Side-chain changes in a nanobody designed against ribosomal protein bS18

The target is bS18, a bacterial protein of the small ribosomal subunit: MAFRNSRNQGKKKRGTKRIRRRKLCPFTSDPQLAEALNYKNPKLLRRFISERGRIIPRRISGVNTSYQRKLSREIKRARVLALVPFTTVKY

The starting nanobody is: QVQLQESGGGLVQPGGSLRLSCAASGSVSNVFRNGWYRQDPGKGRELVALIYRRDYPAYAGSVKGRFTISRDNAKNTVYLEMSSLKPEDTAVYYCNAAYYGYDDSAWIFWGQGTQVTVSS

Co-folded model of the target and the binder:
Amino acid sequence: MAFRNSRNQGKKKRGTKRIRRRKLCPFTSDPQLAEALNYKNPKLLRRFISERGRIIPRRISGVNTSYQRKLSREIKRARVLALVPFTTVKY
Amino acid sequence: QVQLQESGGGLVQPGGSLRLSCAASGSVSNVFRNGWYRQDPGKGRELVALIYRRDYPAYAGSVKGRFTISRDNAKNTVYLEMSSLKPEDTAVYYCNAAYYGYDDSAWIFWGQGTQVTVSS
């Protein structure tokens, strides 16, 4: 009991509803968006990067596994080329 | 805690229009994305529209050109303007908000849904 339940207030994980959707992934739902998924399109990539510069996890963005791998690769390439930010730490 | 409440659903004729609203209450900082989804009875939810930070939208192909998502940050409300409605748009429509905080906390909150029925 020791607190699985209280970790759900303001929840980030297990308390979020699991959604089983064929069409929840943005890239599956919009093939033109999928074609634009590359490091040369930082405007698209930034939709999947947090204010802190972290790549948004798939449980939150809804991106499926295969597109999440491609997205991560293209963001990392864009970071090396200074087109999108790296993760920062704020105090 | 964020609470989302949809409104604006109803019965409409084919070709008609509706505006759905999704009002957020509670602490609403750190929203990176809002979305509208829909669900037929006995089927899973499908994505309809997203709006990201800086009000950049995305749409499912089946609604592109007919639906418009927008956000009023002063009212903490997201809208889905639906036009040229078809019987296949009949569904329960849900809004959600995805939060990703500076401490890497992450949340998805869903509304309870509003029914849209497009029928002669």
């Amino acid at each position: 009991m020791a607190f699985r339940n209280s970790r759900n207030q303001g929840k980030k994980k297990r308390g979020t509803k699991r959604i089983r959707r064929r069409k929840l992934c943005p890239f599956t739902s919009d093939p033109q968006l999928a074609e634009a998924l590359n490091y040369k399109n930082p405007k698209l990539l930034r939709r999947f990067i947090s204010e802190r510069g972290r790549i948004i996890p798939r449980r939150i963005s809804g991106v499926n596994t295969s597109y999440q791998r491609k997205l991560s690769r293209e963001i990392k390439r864009a970071r090396v080329l200074a087109l999108v930010p790296f993760t920062t730490v704020k105090y | 805690q964020v609470q989302l409440q949809e409104s604006g659903g109803g019965l409409v004729q084919p070709g008609g229009s509706l505006r759905l609203s999704c009002a957020a209450s509670g602490s609403v900082s750190n929203v990176f994305r809002n979305g509208w989804y829909r669900q037929d009875p006995g089927k899973g939810r499908e994505l309809v529209a997203l709006i990201y930070r800086r009000d950049y939208p995305a749409y499912a192909g089946s609604v592109k050109g007919r639906f418009t998502i927008s956000r009023d940050n002063a009212k903490n409300t997201v809208y889905l303007e639906m036009s040229s409605l078809k019987p296949e748009d009949t569904a329960v429509y849900y809004c959600n908000a995805a939060y990703y905080g500076y401490d890497d906390s992450a949340w998805i909150f869903w509304g309870q849904g509003t029914q849209v029925t497009v029928s002669s």

Residues are numbered sequentially along each chain, not by an antibody scheme. All structures and binding outcomes here are computed, and none is measured.

The site combines nonpolar patches with many charged side chains. Initially, the binder's framework meets target Lys23, Leu24 and Asp30, while CDR2 lies against target Pro26, Arg47 and Phe48. CDR1 and CDR3 share target Ile56 and Ile60, and CDR3 extends to target Arg52, Arg54 and Lys90. Each mutant is built from, and compared with, the best design so far, called the incumbent.

When introduced into CDR2, Ala58 to Ser is predicted to improve binding. The alanine only grazes target Arg47, whereas the serine also brushes target Asp30 and Leu33, and binder Asp104 gains a salt bridge to target Lys90. A small hydroxyl plausibly suits these partly charged surroundings. The change is kept.

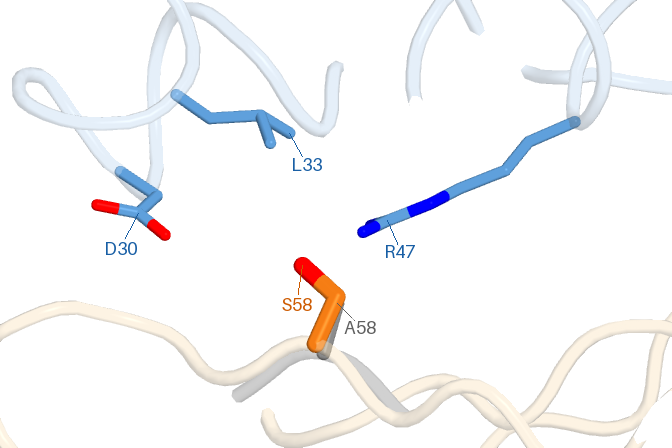
Ala58 to Ser, with the old side chain in gray, the new one in orange, and target Asp30, Leu33 and Arg47 in blue. Each close-up shows one of several predicted models, with close polar atoms joined by dashes; the text follows the consensus of the predictions, so the two can differ.

The form with Ala98 to Ile, in CDR3, performs better than the incumbent in prediction. A glancing contact with target Ile60 becomes close packing, as suits two branched nonpolar side chains. This apparently outweighs the loss of the new salt bridge and of the contacts that binder Phe32 and Arg33 make with target Ile60. Ile98 is carried forward.

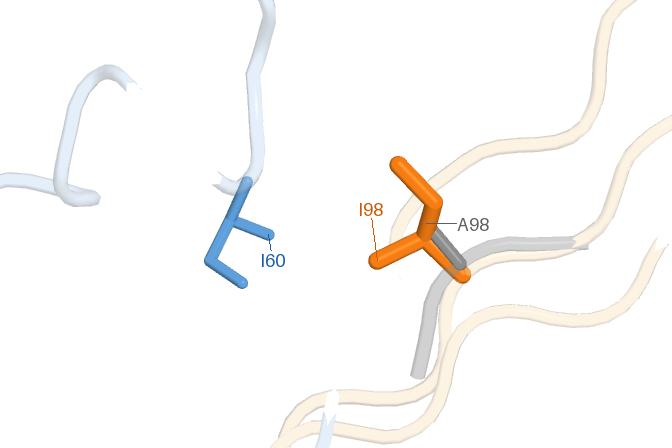
Ala98 to Ile beside target Ile60, with the old binder laid onto the new pose.

With Ile98 to Asn, Ser105 to Asn and Ile108 to Ala in CDR3, modelled binding is far weaker. Asn98 still packs against target Ile60 and hydrogen-bonds to its backbone, but Ala108 loses its hold on that residue and the pose shifts. Position 105 makes no steady contact in either form. Lost nonpolar packing is a possible cause, though no change is isolated.

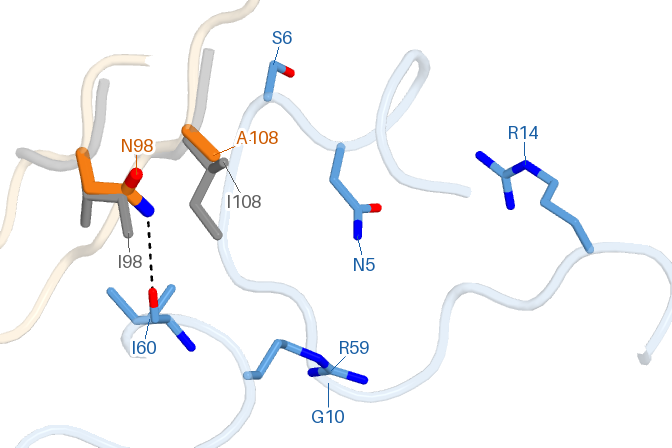
Ile108 to Ala and Ile98 to Asn, with target residues including Arg59 and Ile60.

For Tyr52 to Arg, Trp107 to Leu and Phe109 to Tyr, the prediction is greatly reduced binding. No reliable complex emerges. Of the original residues, only CDR2 Tyr52 has steady contacts, with target Arg47 and Phe48. Replacing its ring with a positive charge beside an arginine is a likely liability.

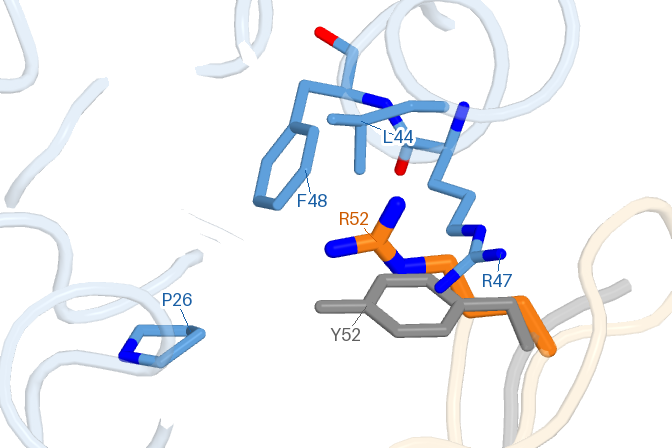
Tyr52 to Arg laid onto the earlier pose, with target Pro26, Leu44, Arg47 and Phe48.

Introduced alone, Arg53 to Tyr in CDR2 is expected to impair binding severely. The arginine rests against target Glu51, and the mutant cannot be placed with confidence. Losing a positive charge near that glutamate may matter in this version of the loop.

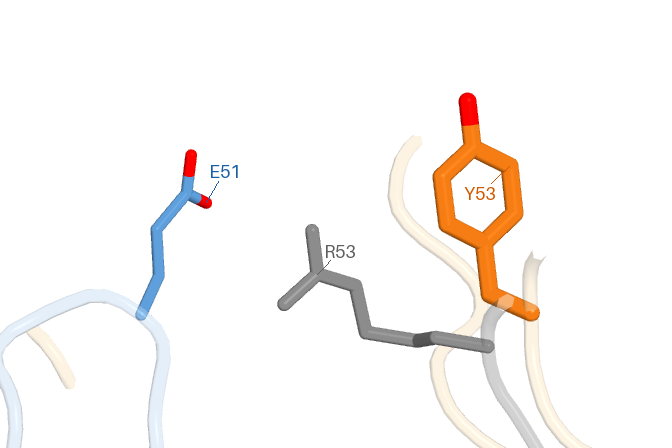
Arg53 to Tyr, with target Glu51.

The Trp107 to Tyr form is computed to perform worse than the incumbent. Neither ring touches the target steadily, yet the pose shifts. Binder Tyr102 loses its packing on target Glu51 and Arg52, and binder Asp104 trades its salt bridge to target Arg52 for simple packing. The effect seems indirect, perhaps through the shape of CDR3.

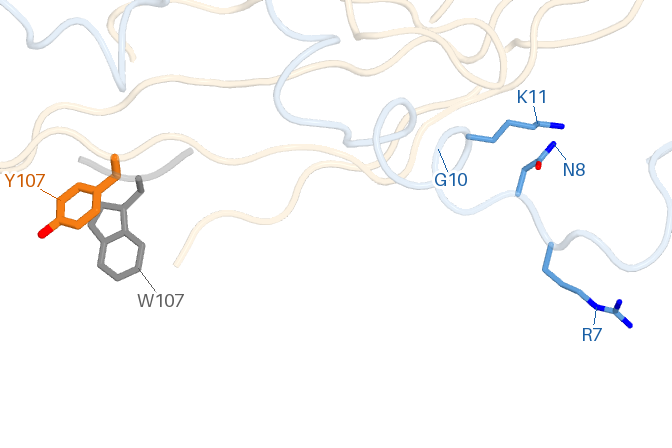
Trp107 to Tyr, with target Arg7, Asn8, Gly10 and Lys11.

Combining Tyr52 to Leu, Tyr102 to Asp and Ile108 to Met gives a mutant predicted to bind far more weakly. It adopts a different pose. Leu52 still packs on target Arg47 and Phe48, but Asp102 gives up the tyrosine's contacts with target Glu51 and Arg52. Met108 leaves target Ile60 and merely skims target Ile19 and Leu24. Either CDR3 loss could contribute.

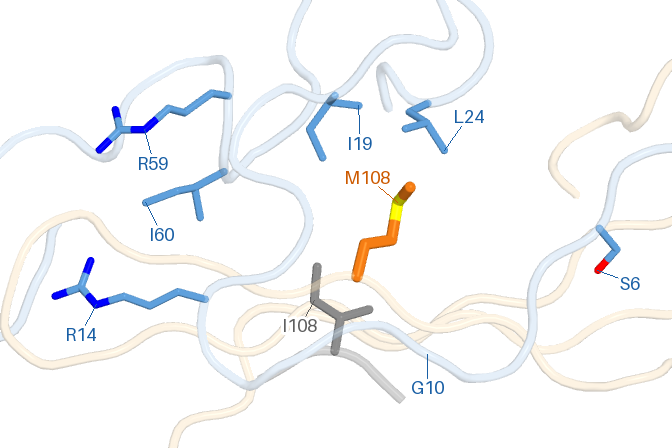
Ile108 to Met, with target residues including Ile19, Leu24 and Ile60.

Ala106 to Gly, in CDR3, makes essentially no difference to predicted binding. Removing the methyl group loosens contact with target Ile60, but binder Tyr100 now packs there, which may compensate. Binder Tyr102 also loses its packing on target Glu51. The incumbent stays.

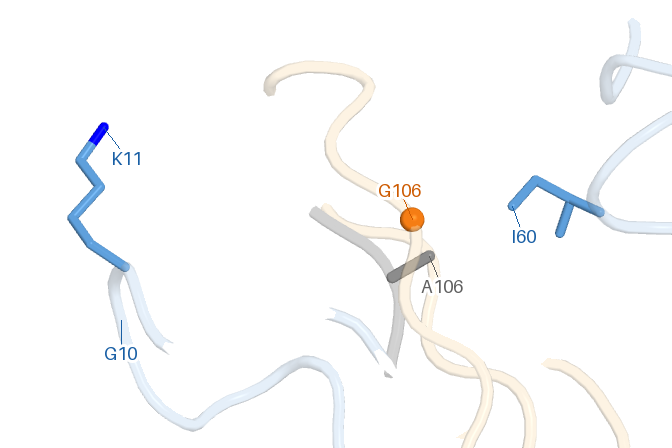
Ala106 to Gly, with target Gly10, Lys11 and Ile60.

In the same loop, Ser105 to Gly strongly impairs modelled binding. The serine has no steady target contact, and the glycine just brushes target Asn5 in a shifted pose. The contacts do not explain so large a loss, although glycine may leave the loop too flexible.

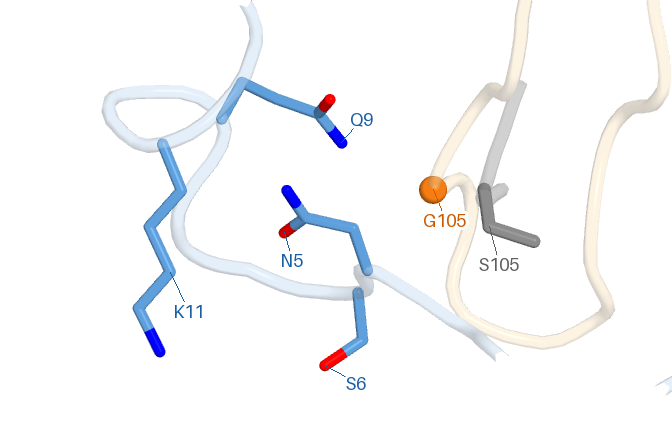
Ser105 to Gly, with target Asn5, Ser6, Gln9 and Lys11.

The form carrying Leu50 to Tyr, Arg53 to Pro and Phe109 to Asp performs far worse in prediction. It has no dependable pose. In the incumbent, binder Leu50 packs on target Pro26 and binder Arg53 on target Glu51. A larger ring could crowd the first contact, proline could distort CDR2, and aspartate could unsettle the base of CDR3, but these effects cannot be separated.

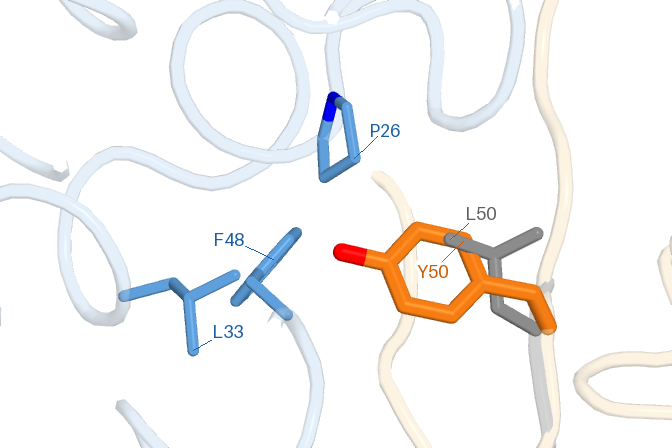
Leu50 to Tyr laid onto the earlier pose, with target Pro26, Leu33 and Phe48.

With Tyr102 to Ser, Trp107 to Tyr and Ile108 to Asn, expected binding is much weaker. Ser102 hydrogen-bonds through its backbone to target Arg52 but lacks the ring's packing, Asn108 no longer reaches target Ile60, and Tyr107 makes no steady contact. The pose shifts, and binder Asp104 loses its salt bridge to target Arg52. Small polar groups seem poor substitutes for the bulk at 102 and 108.

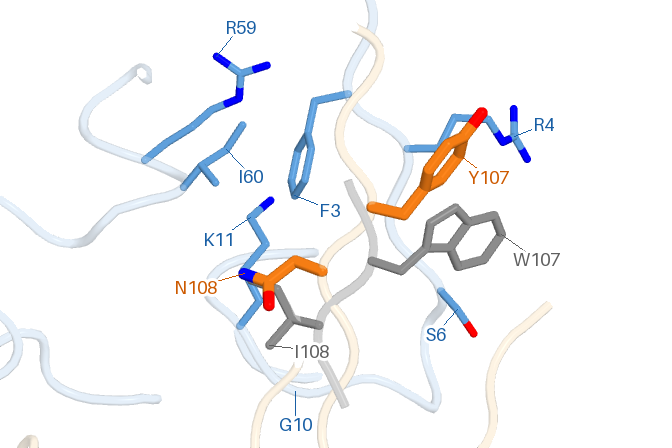
Ile108 to Asn and Trp107 to Tyr, with target residues including Arg59 and Ile60.

For Tyr59 to His, Asp104 to Tyr and Trp107 to Asp, the computed result is reduced binding. Tyr104 packs on target Arg54 but, being neutral, cannot keep the aspartate's salt bridges to target Arg52 and Arg54, which may account for part of the loss. His59 only grazes target Asp30, and Asp107 finds no steady partner. In the shifted pose, binder Ile108 also leaves target Ile60.

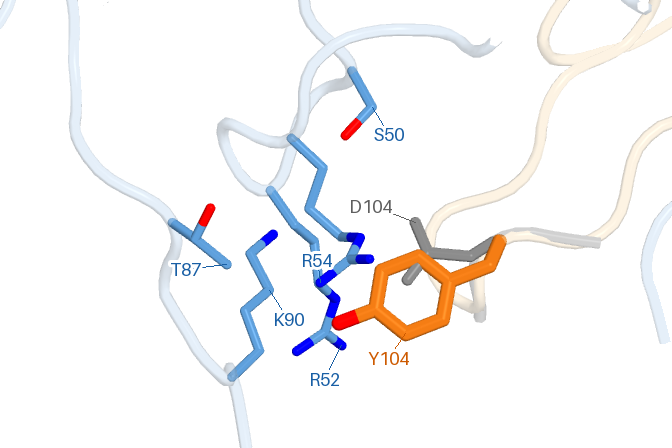
Asp104 to Tyr, with target residues including Arg52, Arg54 and Lys90.

When introduced into CDR2, Ser58 to Arg is predicted to impair binding greatly. The serine lightly touches target Asp30 and Arg47, while the mutant yields no credible complex. Although arginine might pair with the aspartate, it is probably too long for this space and may be repelled by target Arg47.

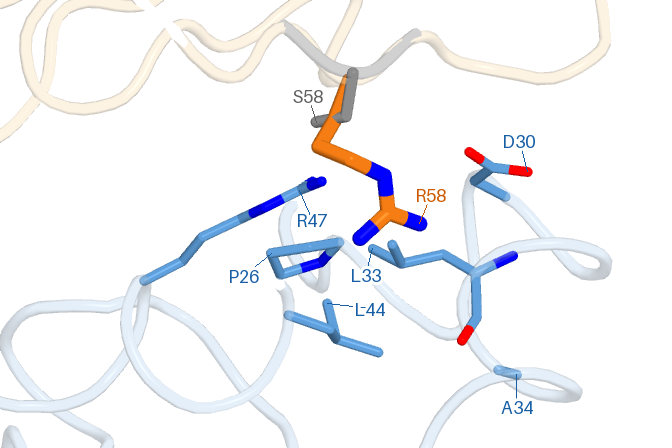
Ser58 to Arg laid onto the earlier pose, with target residues including Asp30, Leu33 and Arg47.

The form with Arg54 to Asp, Ile98 to Arg and Trp107 to Tyr is modelled to perform better than the incumbent. In CDR2, the original arginine has no steady contact, whereas Asp54 packs and forms a salt bridge with target Arg47, an apt charge reversal against so basic a surface. Arg98 exchanges packing on target Ile60 for a hydrogen bond to its backbone. As the pose shifts, binder Phe32 moves from target Arg47 to Ile60 and Ser61, and binder Ser58 hydrogen-bonds to target Asp30. Tyr107, unfavorable alone, still makes no steady contact. Credit cannot be assigned to one change, and all three are kept.

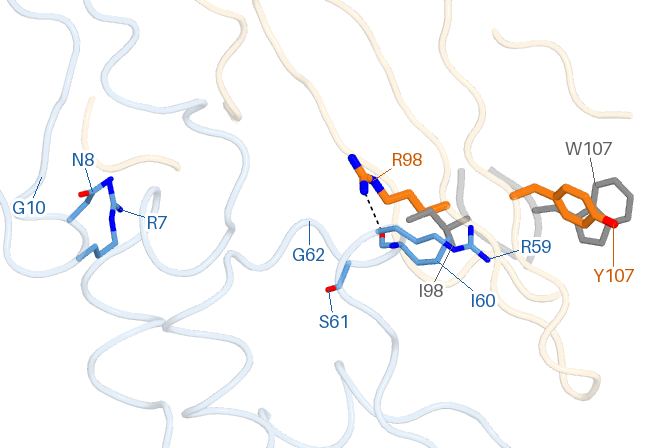
Ile98 to Arg and Trp107 to Tyr, with target residues including Arg59, Ile60 and Ser61.

With Leu50 to Ile, Tyr52 to Ile and Tyr59 to Phe, all in CDR2, predicted binding is far weaker. No pose is trustworthy. Binder Tyr59 only skims target Ser29 and Asp30, so the likelier causes lie at 50 and 52. Isoleucine branches close to the backbone and may fail to reproduce their packing on target Pro26, Arg47 and Phe48.

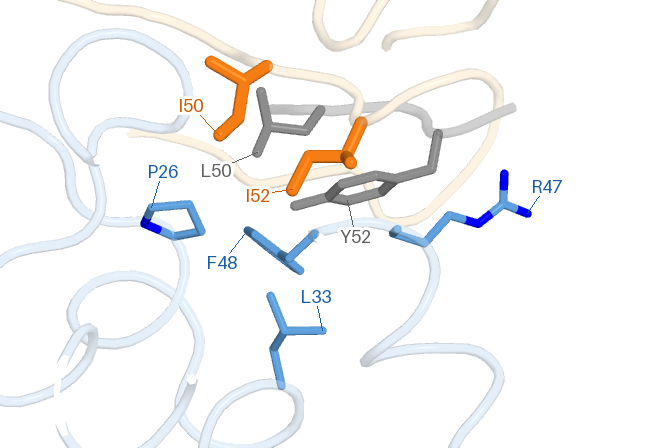
Tyr52 to Ile and Leu50 to Ile, with target Pro26, Leu33, Arg47 and Phe48.

For Tyr52 to Phe, Arg53 to Tyr and Ala106 to Gly, the prediction is enhanced binding. Phe52 preserves the packing on target Arg47 and Phe48, suggesting that the hydroxyl is dispensable. Arg53 has no steady contact in this incumbent, whereas Tyr53 packs on target Arg46 and Arg47 and hydrogen-bonds to the backbone of the former. Gly106 lightly touches target Arg59 and Ile60, and the backbone of binder Tyr59 gains a hydrogen bond to target Asp30. Since Tyr53 fared badly earlier, its value appears to depend on context, perhaps on the neighboring Asp54 or Phe52. All three changes are kept.

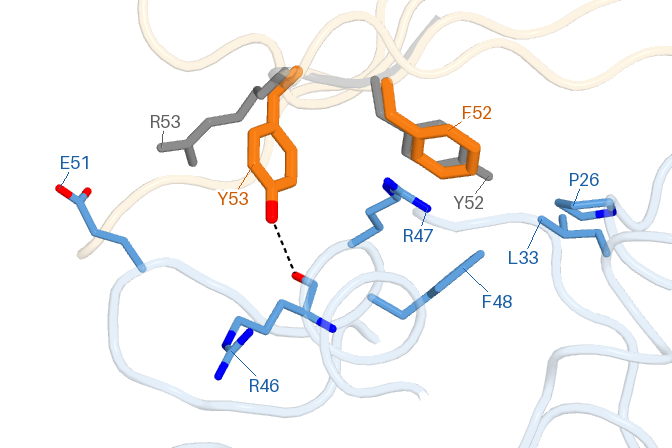
Tyr52 to Phe and Arg53 to Tyr, with target residues including Arg46, Arg47 and Phe48.

This mutant is the best overall, with a confidently modelled interface and far better predicted binding than the start. It carries Phe52, Tyr53, Asp54, Ser58, Arg98, Gly106 and Tyr107.

Its sequence is: QVQLQESGGGLVQPGGSLRLSCAASGSVSNVFRNGWYRQDPGKGRELVALIFYDDYPSYAGSVKGRFTISRDNAKNTVYLEMSSLKPEDTAVYYCNARYYGYDDSGYIFWGQGTQVTVSS

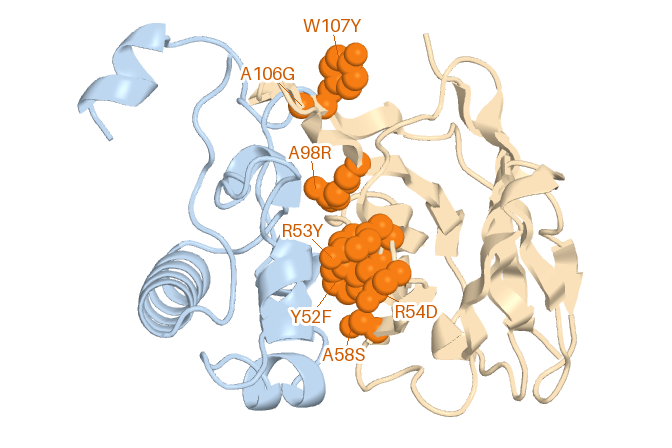
The whole final complex, with the target in pale blue, the binder in pale orange, and side chains that differ from the start as orange spheres.

The predictions favor a binder that meets this target's arginines with aromatic rings and acidic groups while covering its nonpolar patches. In CDR2, that means leucine at 50 against target Pro26, a ring at 52 against target Arg47 and Phe48, and aspartate at 54 paired with target Arg47. Tyrosine at 53 is favored only alongside other changes, and position 58 suits a small polar residue near target Asp30. In CDR3, the preferred arrangement has Tyr100 and Ile108 covering target Ile60, Arg98 bonding to its backbone, Tyr102 against target Glu51 and Arg52, and Asp104 bridging target Arg52 and Arg54. Binder Phe32 and the framework contacts with target Lys23, Leu24 and Asp30 complete the interface, though they go untested. The predictions argue against arginine at 58 and glycine at 105 and, less firmly because the changes come in groups, against arginine or isoleucine at 52, replacing Leu50, shrinking 102 or 108, and removing the charge at 104.